# Tuning a nanobody against a HicB family antitoxin

The target is a type II toxin-antitoxin system HicB family antitoxin from Rhodobacterales: MLHYPAIVFPADANGLIGVAVPDLLINASGETEYAALADAASIVEELLATLARDGEAFPEPSPSDEVELGNGVLAILSVCHGQAGAHDNETGPMEA

The starting binder is a 112-residue nanobody (VHH): EVQLVESGGGLVQAGGSLRLSCVASGIDKDLILMAWYRQPPGNERDWVATIFGERTDYADSVKGRFTVSRDNAKNTLYLQMNSLEPEDTATYYCWDQIRKIWGQGTLVTVSS

Folding the sequences together gives this model.
Amino acid sequence: MLHYPAIVFPADANGLIGVAVPDLLINASGETEYAALADAASIVEELLATLARDGEAFPEPSPSDEVELGNGVLAILSVCHGQAGAHDNETGPMEA
Amino acid sequence: EVQLVESGGGLVQAGGSLRLSCVASGIDKDLILMAWYRQPPGNERDWVATIFGERTDYADSVKGRFTVSRDNAKNTLYLQMNSLEPEDTATYYCWDQIRKIWGQGTLVTVSS
């Protein structure tokens, strides 16, 4: 389980809420804060899966107190990725 | 070790277009998460665009005018810049987010 700091922005002129994940250069959006964070999580999971398949290191999460928030508020995006050995996470929602 | 080399910069009149290239050398793996940044004279480096797979994202100031793309067979990242404005004058840098590598930059000057 990795924990990336994320920034949740106020809704824009079209009513969309933006979410940025600075460590991964990812921007997502949604009609609600929950939808925007889910979109961000989906993109991050795809990136981490791609990195794992290619044998690349994951970008290290920044400390949350070092993230510049601007007009947004801090959230923590918790995502899972595959692990070698006894910590396999290929089964359902059992993650602790 | 991976090295990134930008090219395609130059002098162009406002309203014009340029295509920048960033060639990765020394690579034995695919480029995954890449970005373009720019540094206007006397200012800090600003994010311009990011590409991951088929996903692209852009700074508001360049949306609709700039397009990032890549050619994996050539290990090359592109930035197509259209409708250029004098405010786009900067040194443009390629960035590999995963490997934390900057290119050396290519200067774009947009005259009014």

The site on the target combines helical residues (I43, E46, L47, T50, L51, R53, D54), a stretch of strand (L25, I26, N27) and loop residues (L24, E56, A57, P59). Numbering runs sequentially along each chain and follows no antibody scheme. Note that both chains have a T50.

All structures and outcomes here are computed rather than measured, with each effect drawn from a comparison of predicted interfaces. Each design is built on the best one so far, called the parent.

## 1. D30→N + G53→K + D57→E

Binder D30 and G53 have no steady target contact, while D57 rests against target N27 and hydrogen-bonds to it. With these substitutions installed, the binder is predicted to be about equivalent, so the parent stays.

N30 grazes target D54, and E57 touches N27 without the hydrogen bond. K53 forms a salt bridge with target E46 and a hydrogen bond to target T50, but lies near the target's positive R53. Gains and losses may be cancelling.

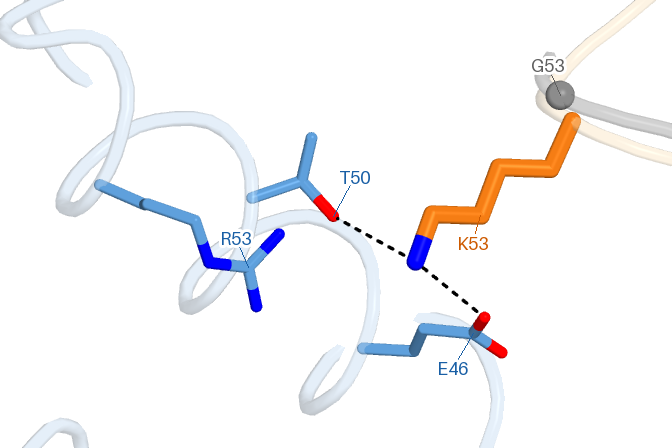
G53→K, with the old residue in gray, the new one in orange, and target E46, T50 and R53 in blue. The close-ups each come from a single predicted structure, whose polar contacts are dashed; a bond that most other predictions lack is treated as absent in the text.

## 2. T50→D + I98→S

Binder T50 in CDR2 lies against target L25, and I98 in CDR3 against target L51, E56 and P59. Compared with the parent, this pair produces far looser predicted binding and is dropped.

No reliable pose emerges. Both substitutions put more polar groups against hydrophobic surface, so either could be responsible.

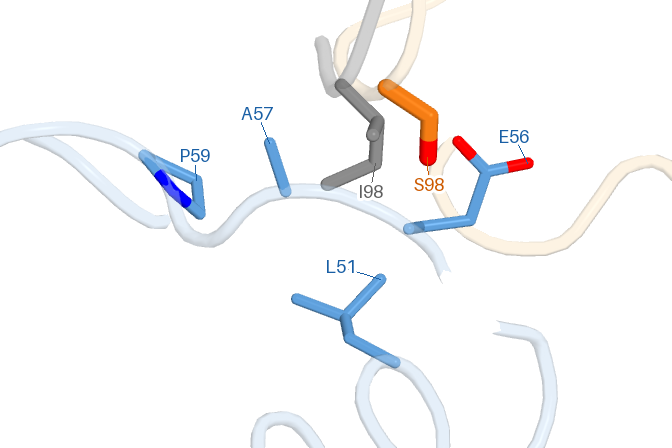
I98→S overlaid on the parent's pose, near target L51, E56, A57 and P59.

## 3. I98→N

This changes only the isoleucine that meets target L51, E56 and P59. The model estimates that I98→N greatly diminishes binding, and the parent is kept.

The binder cannot be placed with confidence. Asparagine is close to isoleucine in size, so the likely problem is burying a polar amide against leucine and proline.

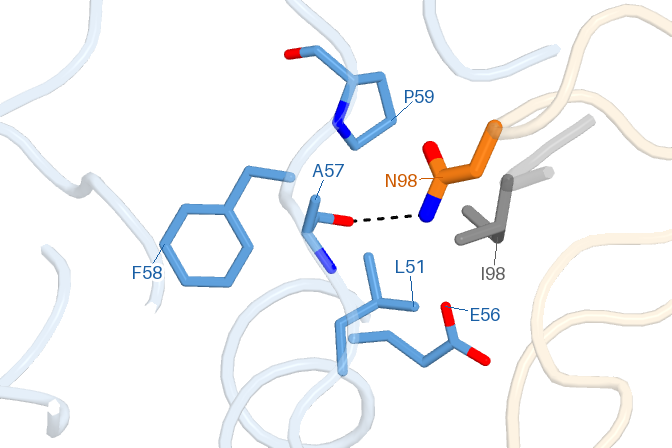
I98→N beside target L51, E56, A57, F58 and P59.

## 4. L33→P

Binder L33 in CDR1 sits against target L24 and L47. With proline installed, the nanobody is expected to be a far inferior binder, so leucine stays.

There is no trustworthy pose to inspect. Proline has less hydrophobic reach and restricts the backbone, which may disturb both the contact and the shape of CDR1.

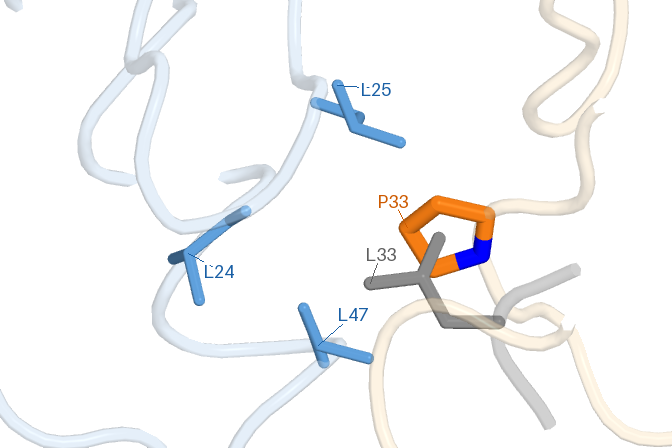
L33→P beside target L24, L25 and L47.

## 5. I32→M + D57→S

Binder I32 in CDR1 contacts target L51 and D54, and D57 hydrogen-bonds to target N27. Against the parent, the pair produces much looser computed binding and is discarded.

The pose is uncertain. Flexible methionine may fit the helix less well than branched isoleucine, or serine may fall short of N27, but the effects cannot be separated.

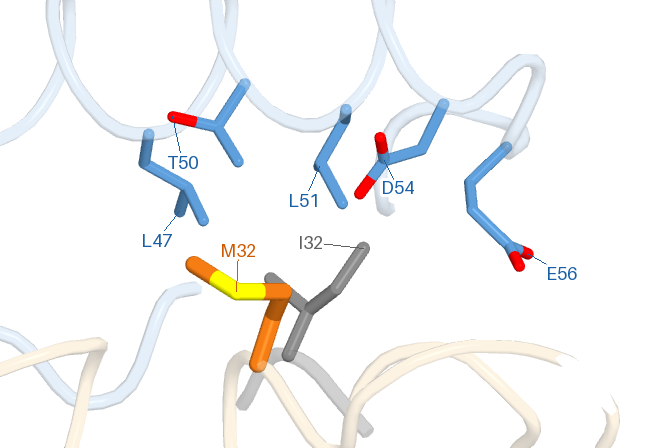
I32→M among target L47, T50, L51, D54 and E56.

## 6. F52→I + R55→K

In CDR2, F52 covers target E46, L47 and T50, while R55 leans on target I43 and forms a salt bridge with E46. The model estimates essentially unchanged binding, and the parent stays.

I52 meets target I26 and L47, and K55 keeps the salt bridge. Elsewhere, binder I32, L33 and Q97 pick up contacts, while D57 loses its packing against N27. Position 52 seems to tolerate a smaller hydrophobic residue, at least in this pairing.

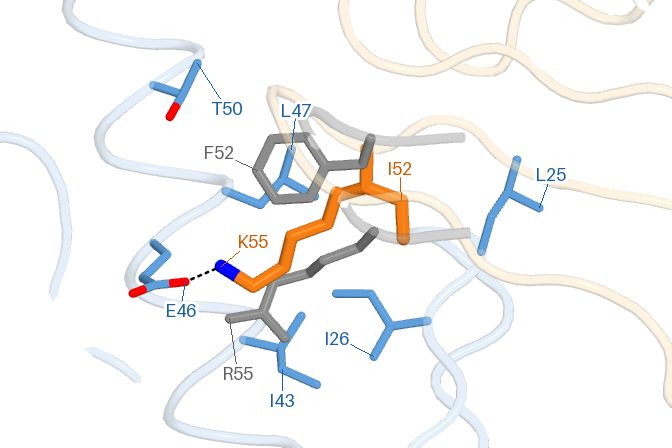
F52→I + R55→K with target L25, I26, I43, E46, L47 and T50.

## 7. K29→R + T50→N

Binder K29 hydrogen-bonds to the backbone of target G55 and touches E56, while binder T50 contacts target L25. With both substitutions installed, the binder is predicted to be inferior, so neither is kept.

R29 shifts to target D54 and bonds to its backbone. N50 trades packing against L25 for a hydrogen bond to that residue's backbone, which may not repay the lost nonpolar contact. Either change could carry the cost.

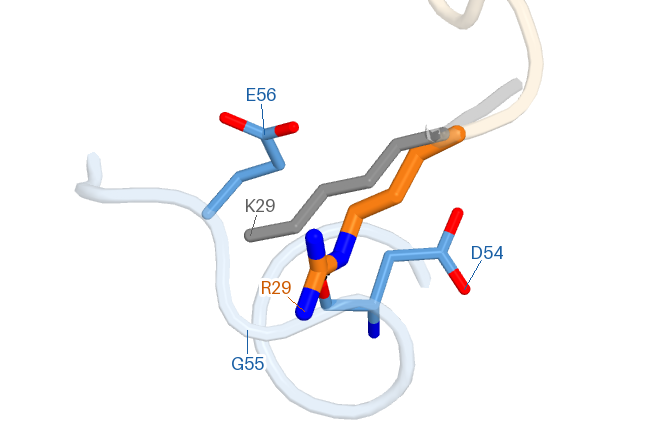
K29→R beside target D54, G55 and E56.

## 8. I98→P

The parent's I98 lies against target L51, E56 and P59. Proline here produces far looser modelled binding than the parent and is dropped.

No dependable pose is found. Nonpolar character alone is apparently insufficient: the position probably also needs isoleucine's shape or an unkinked backbone.

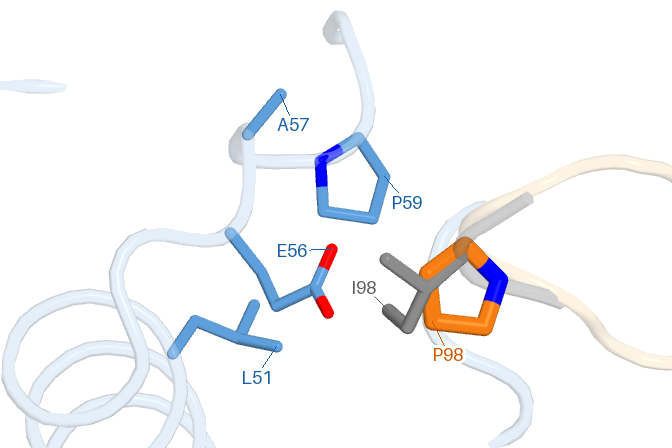
I98→P overlaid on the parent's pose, near target L51, E56, A57 and P59.

## 9. R55→K

Binder R55, which touches target I43 and pairs with E46, now changes alone. The model estimates that lysine leaves binding about the same, so arginine stays.

K55 preserves the salt bridge but leaves I43. Among other small shifts, binder F52 moves off target E46 and gains I26 and I43, which may compensate.

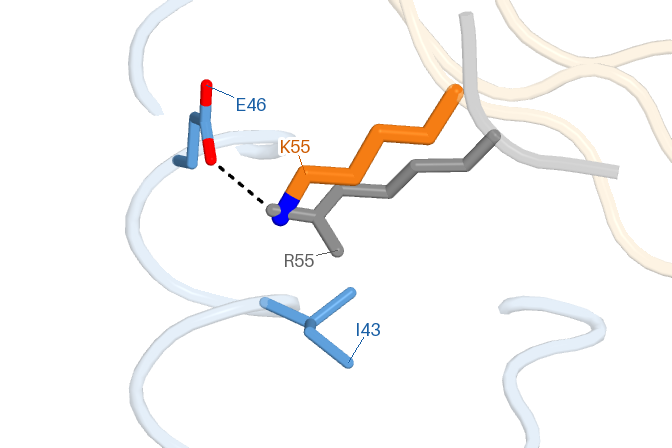
R55→K beside target I43 and E46.

## 10. D30→N

Binder D30 in CDR1 has no steady partner on the target. With asparagine installed, the binder is predicted to be superior, and this design becomes the parent.

N30 hydrogen-bonds to target D54. Binder I32 gains target T50 and F52 gains I43, while binder T50 loses L25. A neutral amide can donate a hydrogen bond to a carboxylate that aspartate would repel, which plausibly explains the gain. In design 1, the accompanying substitutions apparently mask it.

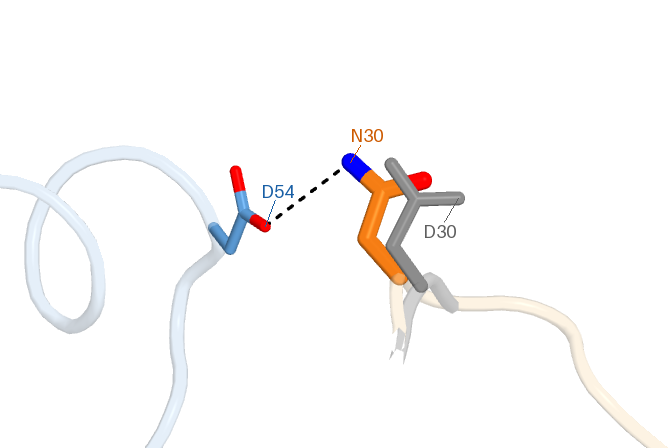
D30→N beside target D54.

## 11. G53→K + Q97→V

Binder G53 makes no steady contact, while Q97 in CDR3 touches target L25 and bonds to the backbone of D23. Compared with the parent, the pair produces tighter predicted binding, and both substitutions carry forward.

K53 pairs with target E46 and hydrogen-bonds to target T50, despite the target's nearby R53. V97 gives up the backbone bond but stays on L25, joined by binder Y37 and T50. The charge pair and the more hydrophobic cover over L25 could each contribute.

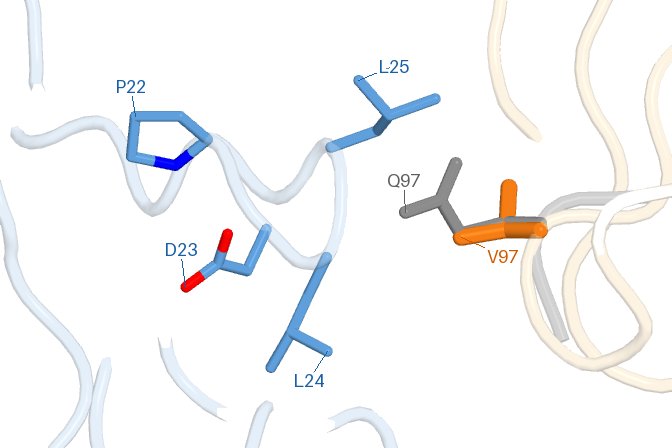
Q97→V beside target P22, D23, L24 and L25.

## 12. I32→T + K53→R + I98→F

Binder I32 touches target T50, L51 and D54, K53 bonds to target E46 and T50, and I98 meets target L51 and P59. The model estimates that this combination sharply diminishes binding, so the parent stays.

The complex is too uncertain to assign contacts. Both isoleucines around L51 change together, one becoming smaller and polar and the other bulkier, which may spoil the fit. The arginine could also contribute.

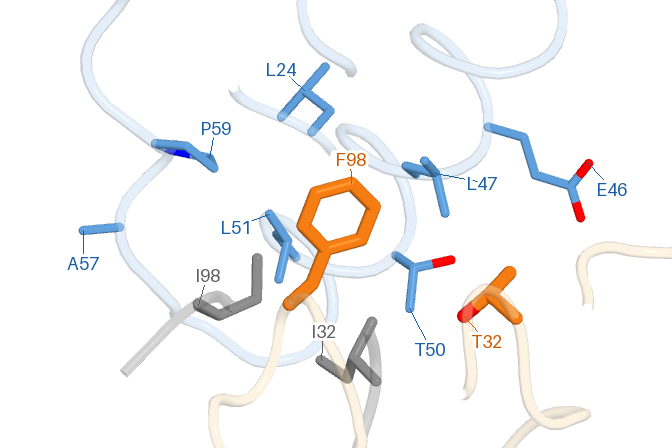
I32→T + I98→F with target residues including L47, T50, L51 and P59.

## 13. R55→F + D57→F + W95→V

Binder R55 contacts target I43 and pairs with E46, D57 bonds to target N27, and W95 in CDR3 only brushes target L25. With all three substitutions installed, the binder is expected to be superior, and it becomes the parent.

F55 lies against target I43 and E46, F57 spans I26, N27 and I43, and V95 has no steady contact. New hydrogen bonds link binder T50 to the target's L25 backbone, and the binder's Y58 backbone to N27. Aromatic burial around I43 plausibly outweighs the lost polar contacts, though no substitution is tested alone.

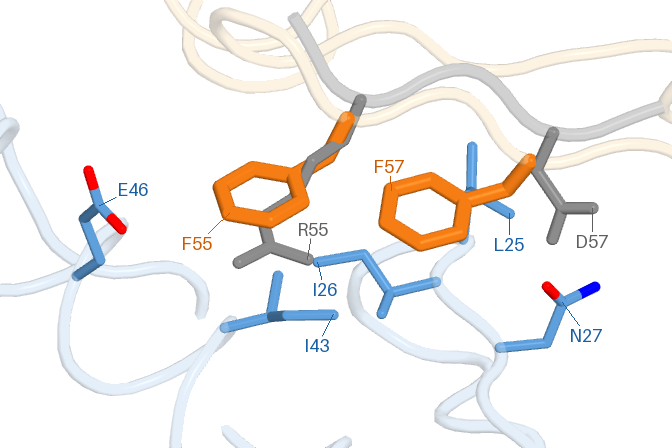
R55→F + D57→F with target L25, I26, N27, I43 and E46.

## 14. L33→I + F57→Y

Binder L33 now contacts target L47, and F57 covers target I26, N27 and I43. Relative to the parent, these substitutions produce far looser computed binding and are dropped.

No convincing pose is available to explain why. Moving leucine's branch point or adding a hydroxyl to the ring might be enough to upset a close fit.

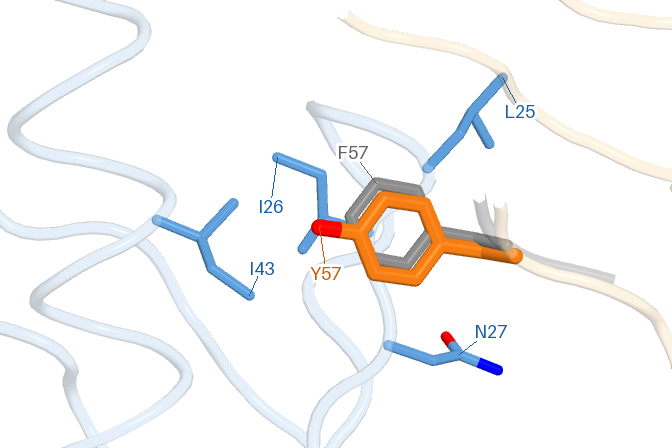
F57→Y beside target L25, I26, N27 and I43.

## 15. K53→T

Binder K53 has its salt bridge to target E46 and hydrogen bond to target T50, with target R53 close by. The model estimates that threonine diminishes binding, so lysine stays.

T53 only just reaches E46 and makes neither bond. This isolated change suggests that lysine's reach and charge are worth more than any repulsion from target R53.

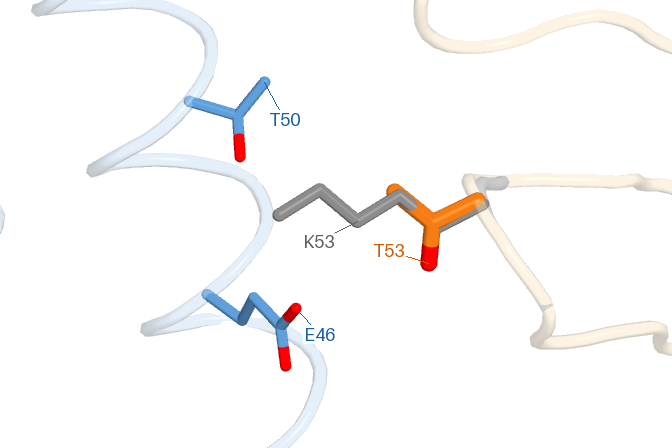
K53→T beside target E46 and T50.

## 16. K53→R + F57→D + V97→Q

Binder K53 bonds to target E46 and T50, F57 covers target I26, N27 and I43, and V97 touches target L25. With these substitutions installed, the binder is predicted to be far inferior, and the parent stands.

Binder R53 keeps the salt bridge but not the bond to target T50. D57 bonds to N27 but leaves I26 and I43, and Q97 still touches L25. Binder N30 and Y58 also lose their hydrogen bonds. Reduced hydrophobic cover and lost bonds probably add up.

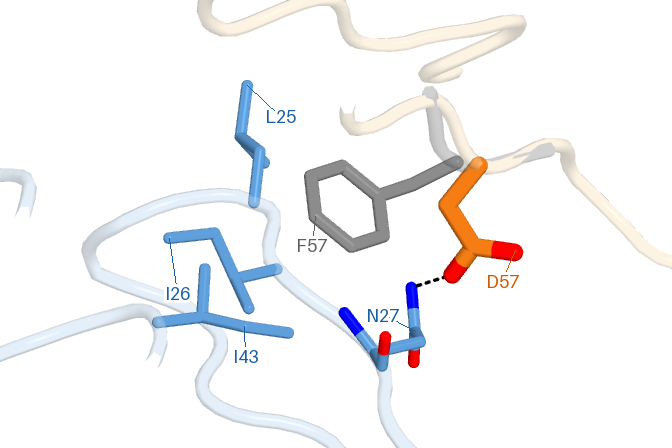
F57→D beside target L25, I26, N27 and I43.

## 17. I32→Y + F52→D + Y58→A

Binder I32 meets target T50, L51 and D54, F52 meets target E46, L47 and T50, and the Y58 backbone bonds to target N27. Compared with the parent, this set produces much looser predicted binding and is discarded.

The binder has no reliable placement. An aspartate facing acidic E46 and nonpolar L47 is a reasonable suspect, but the other substitutions may matter too.

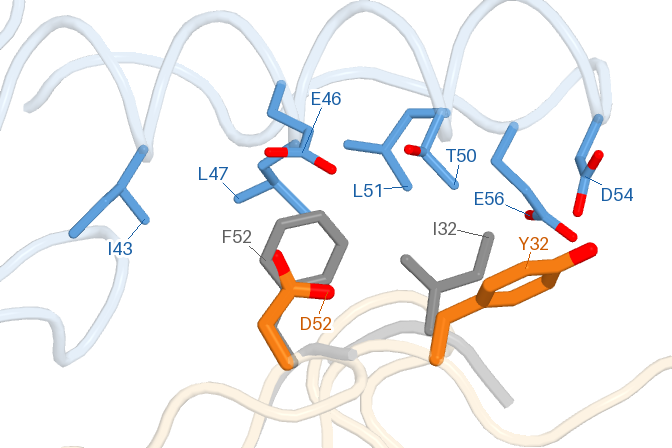
I32→Y + F52→D overlaid on the parent's pose, near target residues including E46, L47, T50, L51 and D54.

## 18. L33→Y + F55→L + F57→Y

Binder L33 touches target L47, F55 touches I43 and E46, and F57 touches I26, N27 and I43. The model estimates that these substitutions greatly diminish binding, so none is kept.

The pose is again unresolved. Tyrosine may crowd position 33. F57→Y also appears in design 14, but both designs change L33 as well, so the hydroxyl cannot be singled out.

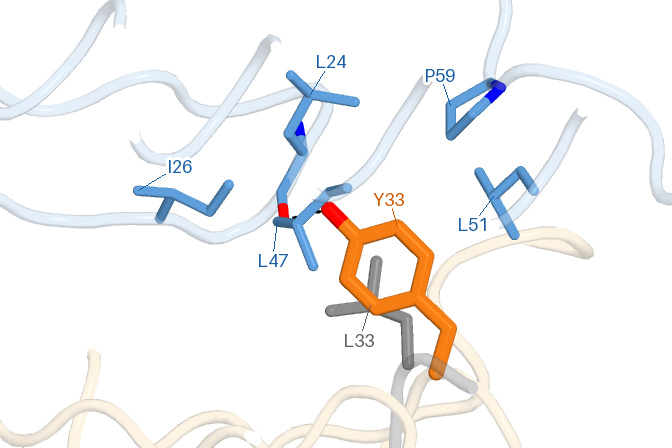
L33→Y among target L24, I26, L47, L51 and P59.

## The resulting binder and what the target wants

The overall best is design 13, carrying D30→N + G53→K + R55→F + D57→F + W95→V + Q97→V. It has a confidently modelled interface and is predicted to bind far better than the start.

Its sequence is: EVQLVESGGGLVQAGGSLRLSCVASGIDKNLILMAWYRQPPGNERDWVATIFKEFTFYADSVKGRFTVSRDNAKNTLYLQMNSLEPEDTATYYCVDVIRKIWGQGTLVTVSS

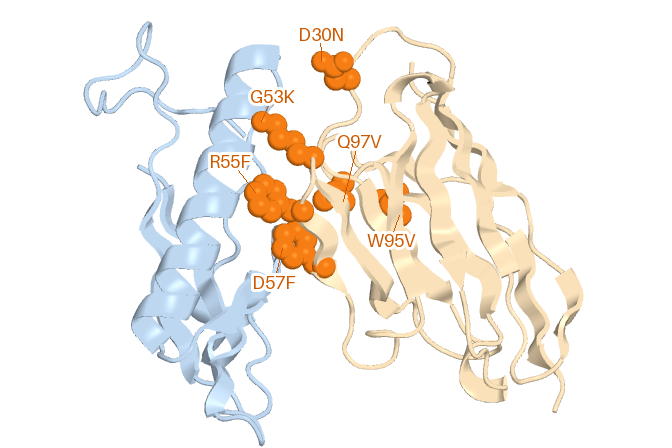
The whole final complex, with the target in pale blue, the binder in pale orange and the side chains that differ from the start as orange spheres.

The predictions favor a closely fitted hydrophobic center: binder I32 and I98 around target L51, and L33 and F52 on target L47. They also favor phenylalanines at binder 55 and 57 around target I43, although these arrive together with W95→V. On the strand, binder Y37, W47, T50 and V97 surround target L25, with hydrogen bonds from binder T50 and the Y58 backbone.

Around that center, they favor polar side chains matched to the target's acids: a neutral hydrogen-bond donor at binder 30 for D54, and a long, positive lysine at 53 for E46. Binder R99 pairs with target E56, but is never varied.

The clearest things to avoid are proline at binder 33 or 98 and asparagine at 98, each of which sharply weakens predicted binding on its own. Acids at 50 or 52, replacements for I32 and tyrosine at 57 also look risky, though that evidence comes only from combined substitutions.